# Reading the interface of a methyltransferase minibinder

The starting design is a 76-residue helical minibinder that rests its second and third helices against a DNA repair protein, methylated-DNA--protein-cysteine methyltransferase from the Terrabacteria group.

Target sequence: MKELGYYDSPLGRITIASENGSITGLWFDGQKYDRAGLQEYREYDSDVILETEKWLDVYFSGNDPGKIPPVSFEGTAFQKDVWKMLCAIPYGSLMTYGEIAEKLGRKKAAQAVGNAVGHNPVSILIPCHRVIGSDGSLTGYAGGTERKRELLALEKSTKMCNV

Starting binder: GMSFPEQVARLVNAPNDSFEAILRGIADLDALDRRIRASDLSEEEKDDLLEFVYAKLSFLFNAKDEVIERRRRRRQ

The predicted pose of the binder on its target:
Amino acid sequence: MKELGYYDSPLGRITIASENGSITGLWFDGQKYDRAGLQEYREYDSDVILETEKWLDVYFSGNDPGKIPPVSFEGTAFQKDVWKMLCAIPYGSLMTYGEIAEKLGRKKAAQAVGNAVGHNPVSILIPCHRVIGSDGSLTGYAGGTERKRELLALEKSTKMCNV
Amino acid sequence: GMSFPEQVARLVNAPNDSFEAILRGIADLDALDRRIRASDLSEEEKDDLLEFVYAKLSFLFNAKDEVIERRRRRRQ
Repeated sequence: MKELGYYDSPLGRITIASENGSITGLWFDGQKYDRAGLQEYREYDSDVILETEKWLDVYFSGNDPGKIPPVSFEGTAFQKDVWKMLCAIPYGSLMTYGEIAEKLGRKKAAQAVGNAVGHNPVSILIPCHRVIGSDGSLTGYAGGTERKRELLALEKSTKMCNV
Repeated sequence: GMSFPEQVARLVNAPNDSFEAILRGIADLDALDRRIRASDLSEEEKDDLLEFVYAKLSFLFNAKDEVIERRRRRRQ
């Protein structure tokens, strides 16, 4: 049985799912794949959901919250490889789909990487918004291009405030 | 038995004409991915085969999404 909590962000309401002490989902209301795979749940602010809400308070204040709360995700081996690579992208940094494919040893798989990035079940904590096209394009984010632009702008504002 | 290129071709060409077939295809391609990775093929040979595996997986995830979205719209 998964637990659900809700968080009001500057970019819209967020639904947070947890199970067995780990976050299993994080979705903006109305995003592509919103609550994908979620069937049995109860509304209950688990400890890890409350931890995540505090983490999000720091994030949306324009600061690097540091270490993410525990996350657990299910998917194909390839999806999990991609999502783990995303977790290594530092706050305020970017990678291209091709660079991720190359680091995975799969130079020909940039489109498939894009598909896996777009199926990320835990927005923000798995930072798929930090992946862009080689031409700088912001396509492929399940939360939509505008939210992606705003998340990237938020992460850059921290660097701009620090001389 | 069946060689890795033949296994890839079989799964890539399999029809996706039901939700159950889509889910089976995803599971079978995921298992084939793991078997290819674990084999003694060169990294170049693995990369060539896995290009097709991952392309089909991407197609099947998009097909899965379309079925789920159609079911969601019917409830509204």

Binder helix 2 lies beside the target's Thr76, Ala77 and Asp81. Helix 3 runs from the target's positively charged Arg106 and Lys108, past its Asn115 and His119, to the loop holding its Tyr33.

Every structure and binding effect described here is a computational prediction, not a measurement. Each mutant is made from, and compared with, the best binder so far, called the parent sequence.

## Along helix 3

What happens with Glu43Gln and Tyr54Glu? Glu43 forms a salt bridge with target Arg106, while Tyr54 lies against that arginine and target Phe78.

Predicted affinity falls sharply, and the mutant cannot be placed reliably on the target. Losing a charge pair, an aromatic packing surface or both could be responsible.

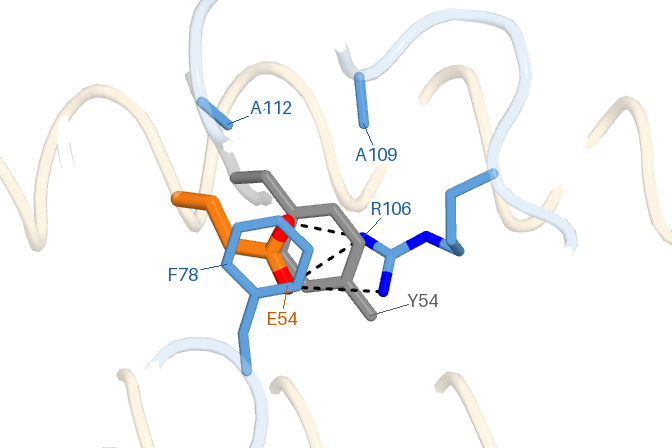
Tyr54Glu beside target Phe78, Arg106, Ala109 and Ala112, with the old side chain gray, the new one orange and target residues blue. The close-ups each come from a single predicted structure, whose polar contacts are dashed; some don't hold up in repeat predictions, and the text doesn't count them.

How do Phe61Tyr, Asn62Asp and Arg75Asn affect the binder? Phe61 covers target Thr76, Gln79 and His119, Asn62 hydrogen-bonds to target Asn115, and Arg75 has no lasting partner.

This mutant is expected to be a weaker binder. Tyr61 loses touch with target Thr76, Asp62 bonds to target His119 as well as Asn115, and Asn75 stays unengaged. Burying a hydroxyl or a charge may cost more than the added bond repays.

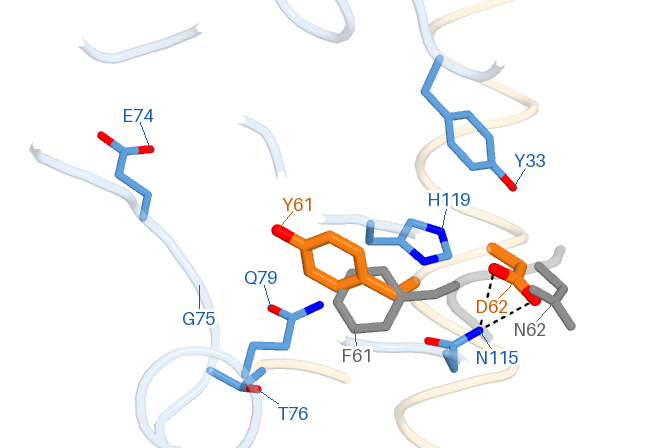
Phe61Tyr and Asn62Asp near target Thr76, Gln79, Asn115 and His119.

What follows from Ser58Asn with Phe61Ser? Ser58 rests on target Asn115, one turn from where Phe61 meets target Thr76, Gln79 and His119.

The result is a large predicted loss. Asn58 keeps its partner, but Ser61 only grazes target Asn115 and His119, and binder Arg72 loses its hydrogen bond to the backbone of target Asp34. Serine is probably too small to replace the ring, although Asn58 may contribute.

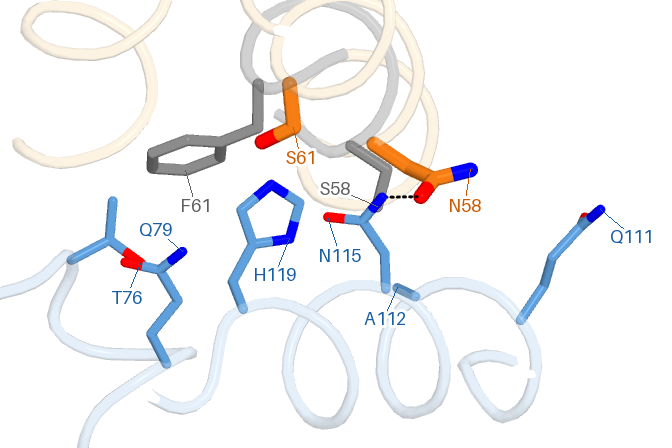
Phe61Ser and Ser58Asn with target Thr76, Gln79, Asn115 and His119.

## Around the target's Ala77 and Tyr33

What do Asp33Ser, Arg34His and Leu50Ile do together? Binder Asp33 brushes target Ala77 and Phe78, Arg34 leans on that same alanine, and Leu50 lies against target Arg106.

They are predicted to be severely damaging. No dependable bound arrangement emerges, so contacts cannot show which mutation matters.

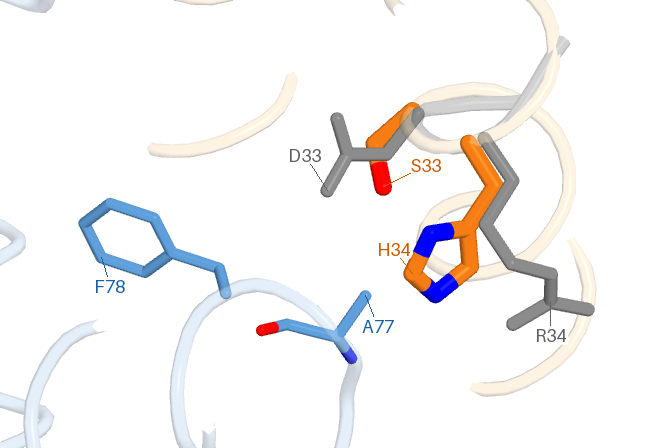
Arg34His and Asp33Ser, overlaid on the parent's pose, beside target Ala77 and Phe78.

What if Leu50Ile comes with Asp33Gly and Asp65Asn? Besides the same contacts at binder positions 33 and 50, this involves Asp65, which rests on target Tyr33 and hydrogen-bonds to it and to target His119.

Predicted affinity drops steeply, again without a trustworthy placement. Glycine may loosen helix 2, but its effect is not isolated.

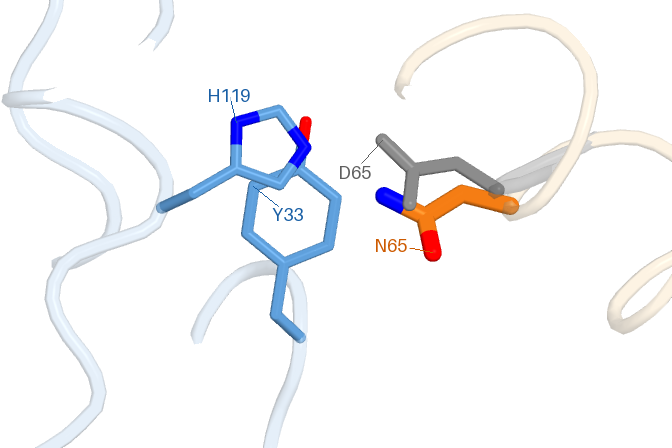
Asp65Asn, overlaid on the parent's pose, near target Tyr33 and His119.

How does a mutant with Phe61Leu, Asp65Gly and Ile68Glu fare? Phe61 sits on target Thr76, Gln79 and His119, Asp65 bonds to target Tyr33 and His119, and Ile68 makes no sustained contact.

It is predicted to improve binding and becomes the parent sequence. Leu61 fits against target Gln79 and His119, Gly65 skims target Tyr33, and Glu68 just reaches target Ala36 and Gly37. Elsewhere, binder Asp47 pairs with target Arg106, and binder Tyr54 gains target Ala109 and Ala112. Binder Arg37 no longer crowds the like-charged Arg106, though binder Glu51 leaves target Lys108. Smaller side chains at 61 and 65 may let the whole helix settle better.

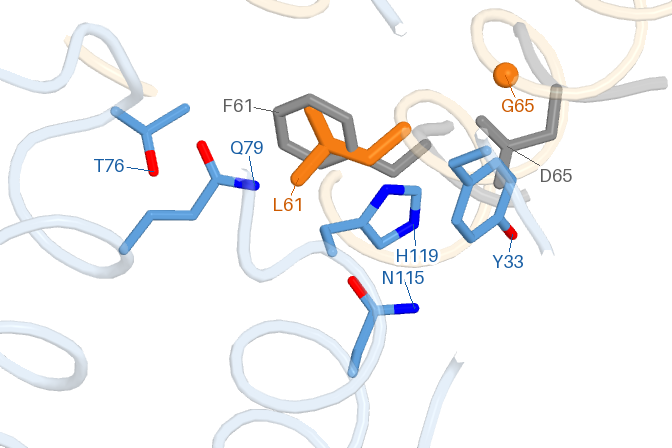
Phe61Leu and Asp65Gly among target Tyr33, Thr76, Gln79, Asn115 and His119.

What is the effect of Arg10Ala and Glu66Asp? Arg10, in helix 1, has no regular target contact, and Glu66 lightly touches target Tyr33.

The pair brings a predicted gain and joins the parent sequence. Ala10 is likewise unengaged and Asp66 keeps the same faint touch, so the contacts do not explain the result.

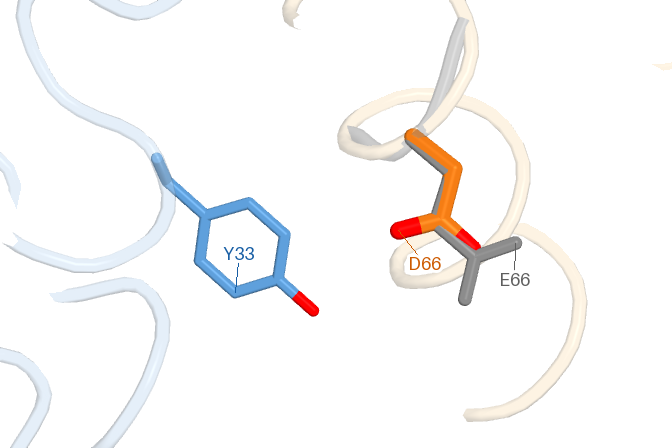
Glu66Asp next to target Tyr33.

## The middle of helix 3 and neighboring helix 2

What comes of Ser58Asn, Leu61Ser and Asn62Leu? In this parent, Ser58 meets target Asn115, Leu61 covers target Thr76, Gln79 and His119, and Asn62 hydrogen-bonds to target Tyr33, Asn115 and His119.

The mutant is expected to be a far weaker binder, and its position on the target is uncertain. A plausible reason is that 61 loses its nonpolar bulk while the side chain at 62 can no longer hydrogen-bond.

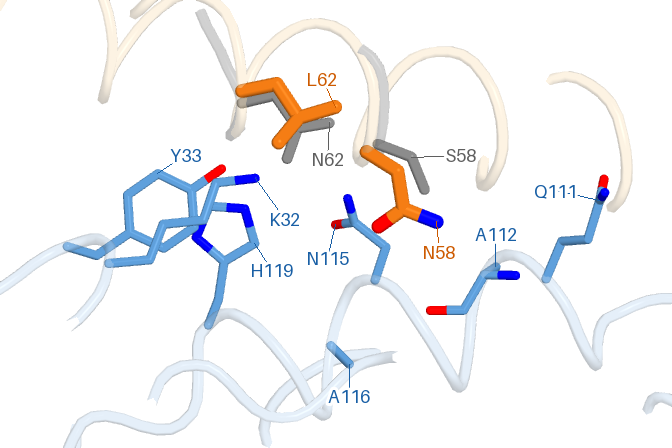
Ser58Asn and Asn62Leu, overlaid on the parent's pose, with target Tyr33, Ala112, Asn115 and His119.

How does the binder respond to Asp30Pro, Leu50Ile and Tyr54Val? Asp30 touches target Thr76 and bonds to the backbone of target Ala77. Leu50 flanks target Arg106, while Tyr54 spans target Phe78, Arg106, Ala109 and Ala112.

The combination is predicted to impair binding greatly, leaving no reliable complex. Proline cannot supply aspartate's hydrogen bond and may distort the helix, while valine probably falls short of the surface that tyrosine covers.

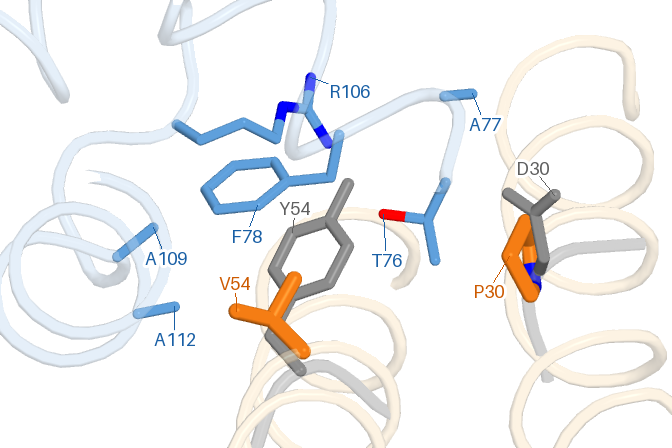
Tyr54Val and Asp30Pro, overlaid on the parent's pose, near target Thr76, Ala77, Phe78 and Arg106.

Where do Ser18Thr and Arg34Met lead? Ser18 sits in a loop with no stable target contact, and Arg34 rests on target Ala77.

Predicted affinity rises, and both mutations enter the parent sequence. Thr18 remains uninvolved, and Met34 takes over the alanine contact. An uncharged, nonpolar chain may suit that methyl group better, though an effect of Thr18 cannot be excluded.

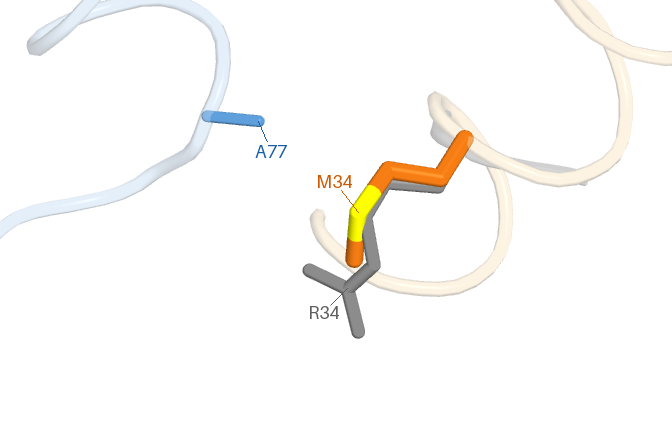
Arg34Met beside target Ala77.

## Around the target's Arg106

What do Leu50Phe and Tyr54Asn bring? Both original residues lie against target Arg106, with Tyr54 also reaching target Phe78, Ala109 and Ala112.

They are predicted to be damaging. Phe50 still meets the arginine, and Asn54 hydrogen-bonds to it but gives up target Phe78 and Ala109. Target Arg106 trades its salt bridges with binder Glu43 and Asp47 for one with binder Asp33, and sits near binder Arg37 again. Tyrosine's ring may help hold the target arginine in a favorable position.

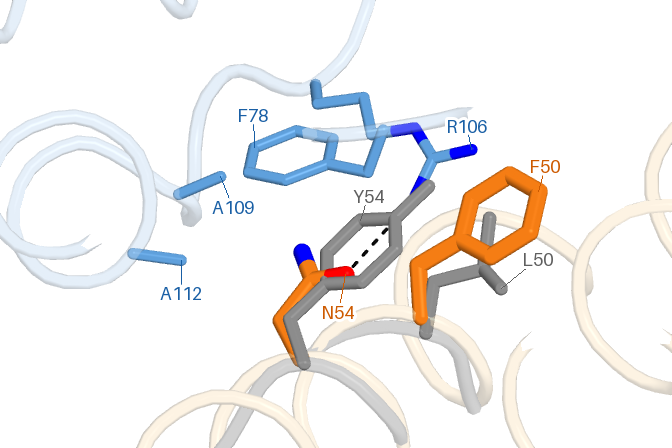
Tyr54Asn and Leu50Phe with target Phe78, Arg106, Ala109 and Ala112.

What about Lys46Arg with Leu57Ile? Lys46 has only a glancing contact with target Arg106, as Leu57 does with target Thr76.

The outcome is a predicted loss. Ile57 keeps its light touch, while Arg46 has no consistent partner. Target Arg106 again leaves binder Glu43 and Asp47 and lies near binder Arg37, suggesting that even conservative mutations can upset these charge pairs.

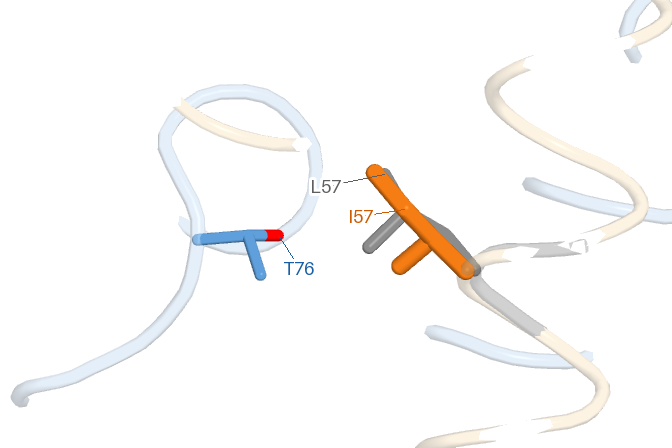
Leu57Ile near target Thr76.

How do Leu50Ile and Glu69Asp compare with the parent? Leu50 leans on target Arg106, and Glu69 grazes target Tyr33.

They are predicted to be tolerated, with binding about unchanged, and the parent sequence stays. Ile50 loses the arginine contact, while Asp69 rests on target Tyr33 and bonds to its backbone. These effects may cancel, or both may be small. Leu50Ile alone therefore seems unlikely to explain the large predicted losses in earlier mutants carrying it.

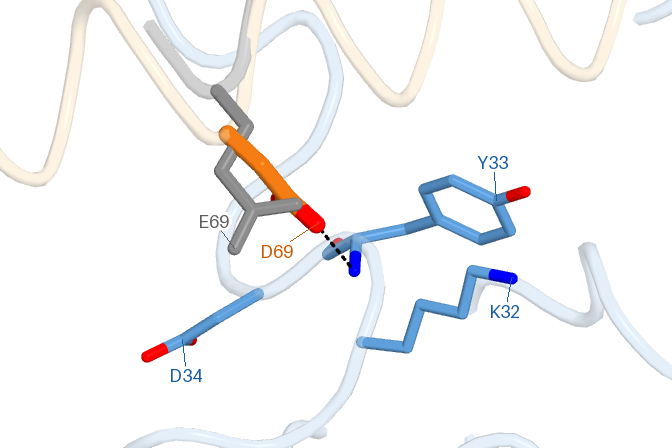
Glu69Asp beside target Lys32, Tyr33 and Asp34.

What results from Glu43Pro, Asp47Pro and Tyr54Glu? Both original acids form salt bridges with target Arg106, and Tyr54 covers the patch around target Phe78.

Predicted affinity falls a long way, and no clear binding mode is found. The prolines remove the arginine's partners and probably disrupt helix 3, while glutamate puts a charge where a ring meets largely nonpolar surface.

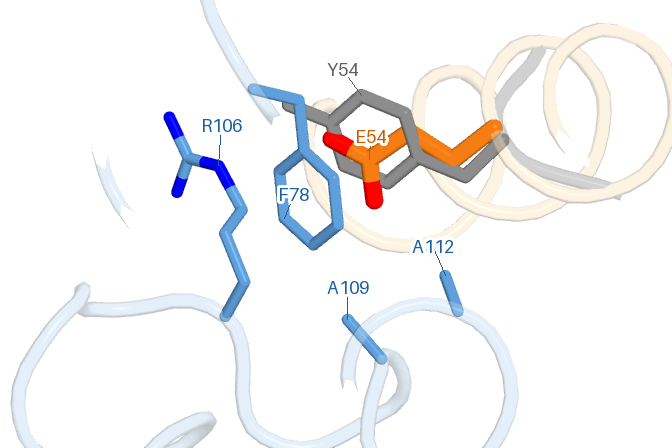
Tyr54Glu, overlaid on the parent's pose, among target Phe78, Arg106, Ala109 and Ala112.

## The target's His119 patch and the interface rim

How does Leu61Met with Glu68Lys turn out? Leu61 sits against target Thr76, Gln79 and His119, and Glu68 brushes target Ala36 and Gly37.

This mutant is expected to be a much weaker binder. Met61 misses target Thr76, Lys68 skims only target Gly37, and binder Arg72 loses its bond to the backbone of target Asp34. Methionine may fit less snugly, or lysine may repel Arg72, one helical turn away.

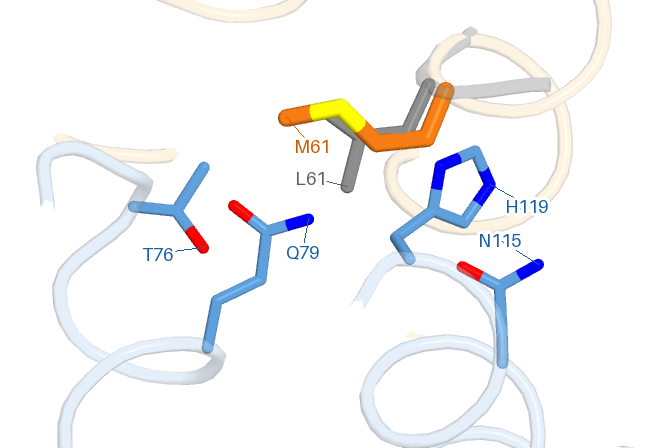
Leu61Met with target Thr76, Gln79, Asn115 and His119.

What happens when Leu61Tyr accompanies Asn62Leu? Leu61 occupies the same patch, while Asn62 bonds to target Tyr33, Asn115 and His119.

A large predicted loss follows. Tyr61 keeps leucine's contacts and adds a hydrogen bond to target Gln79, and binder Ser58 gains a backbone hydrogen bond with target Asn115. Leu62, however, makes only faint contacts. Losing asparagine's bonding network is a likely cause, though tyrosine may share responsibility.

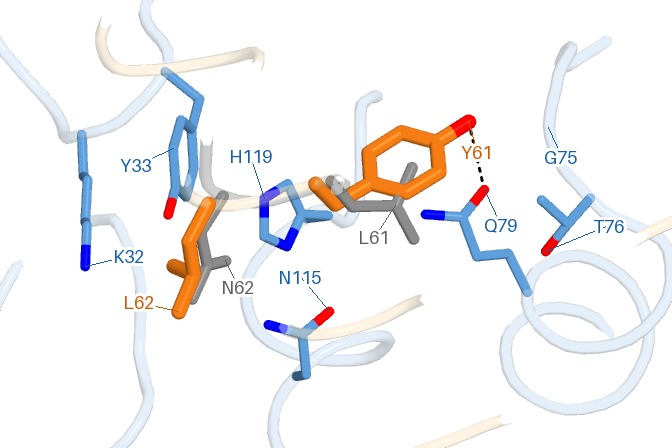
Leu61Tyr and Asn62Leu among target Tyr33, Thr76, Gln79, Asn115 and His119.

What do Met34Arg, Asp47Glu and Asp66Glu do? Met34 rests on target Ala77, Asp47 pairs with target Arg106, and Asp66 just reaches target Tyr33.

They are predicted to impair binding severely. Arg34 keeps the alanine contact, Glu66 loses its light touch, and Glu47 lies against target Lys107 instead of forming the salt bridge. Binder Arg37 is again near target Arg106. The acid's length at 47 may matter, but the other two mutations also undo parts of earlier advantageous combinations.

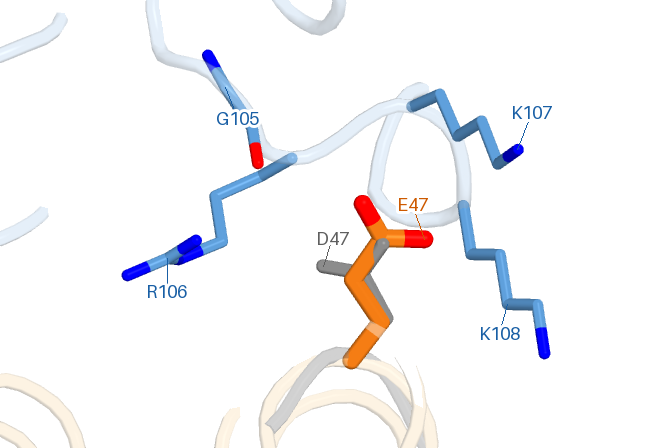
Asp47Glu beside target Gly105, Arg106, Lys107 and Lys108.

## The whole interface

The best design carries Arg10Ala, Ser18Thr, Arg34Met, Phe61Leu, Asp65Gly, Glu66Asp and Ile68Glu. Its interface is modelled with confidence, and it is expected to be a far stronger binder than the starting design.

Final binder: GMSFPEQVAALVNAPNDTFEAILRGIADLDALDMRIRASDLSEEEKDDLLEFVYAKLSFLLNAKGDVEERRRRRRQ

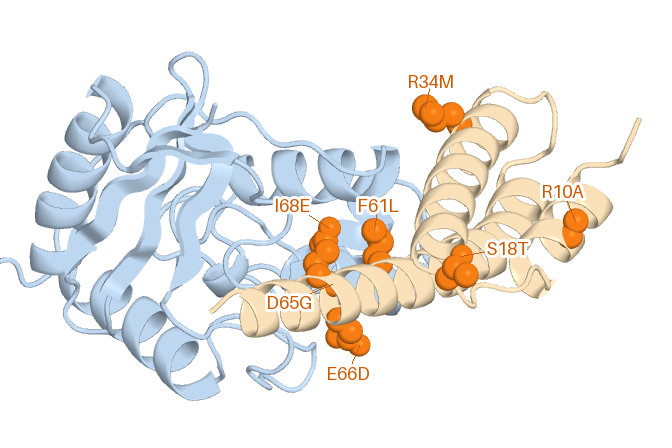
The final complex, with the target pale blue, the binder pale orange and side chains that differ from the start as orange spheres.

Because every mutant combines mutations, preferences at single positions are inferences. The predictions favor an aromatic ring at binder position 54, spread across target Phe78, Arg106, Ala109 and Ala112. Beside it they favor acids, with Glu43 and Asp47 pairing with target Arg106 and Asp48 with target Lys108. Binder Arg37 appears best paired with target Asp81 and kept clear of target Arg106.

Farther along helix 3, the favored arrangement has a small serine at 58, nonpolar leucine at 61, and asparagine at 62 bonding to target Tyr33, Asn115 and His119. Binder Arg72 holds the backbone of target Asp34. On helix 2, Asp30 bonds to the backbone of target Ala77, while Met34 offers that residue a nonpolar surface.

The predictions disfavor combinations that remove the ring at 54, put serine, tyrosine or methionine at 61, replace Asn62, introduce proline into the contacting helices, or separate target Arg106 from its acidic partners on helix 3. An extra hydrogen bond does not by itself signal a predicted gain, since the packing and charge pairs around it seem to matter at least as much.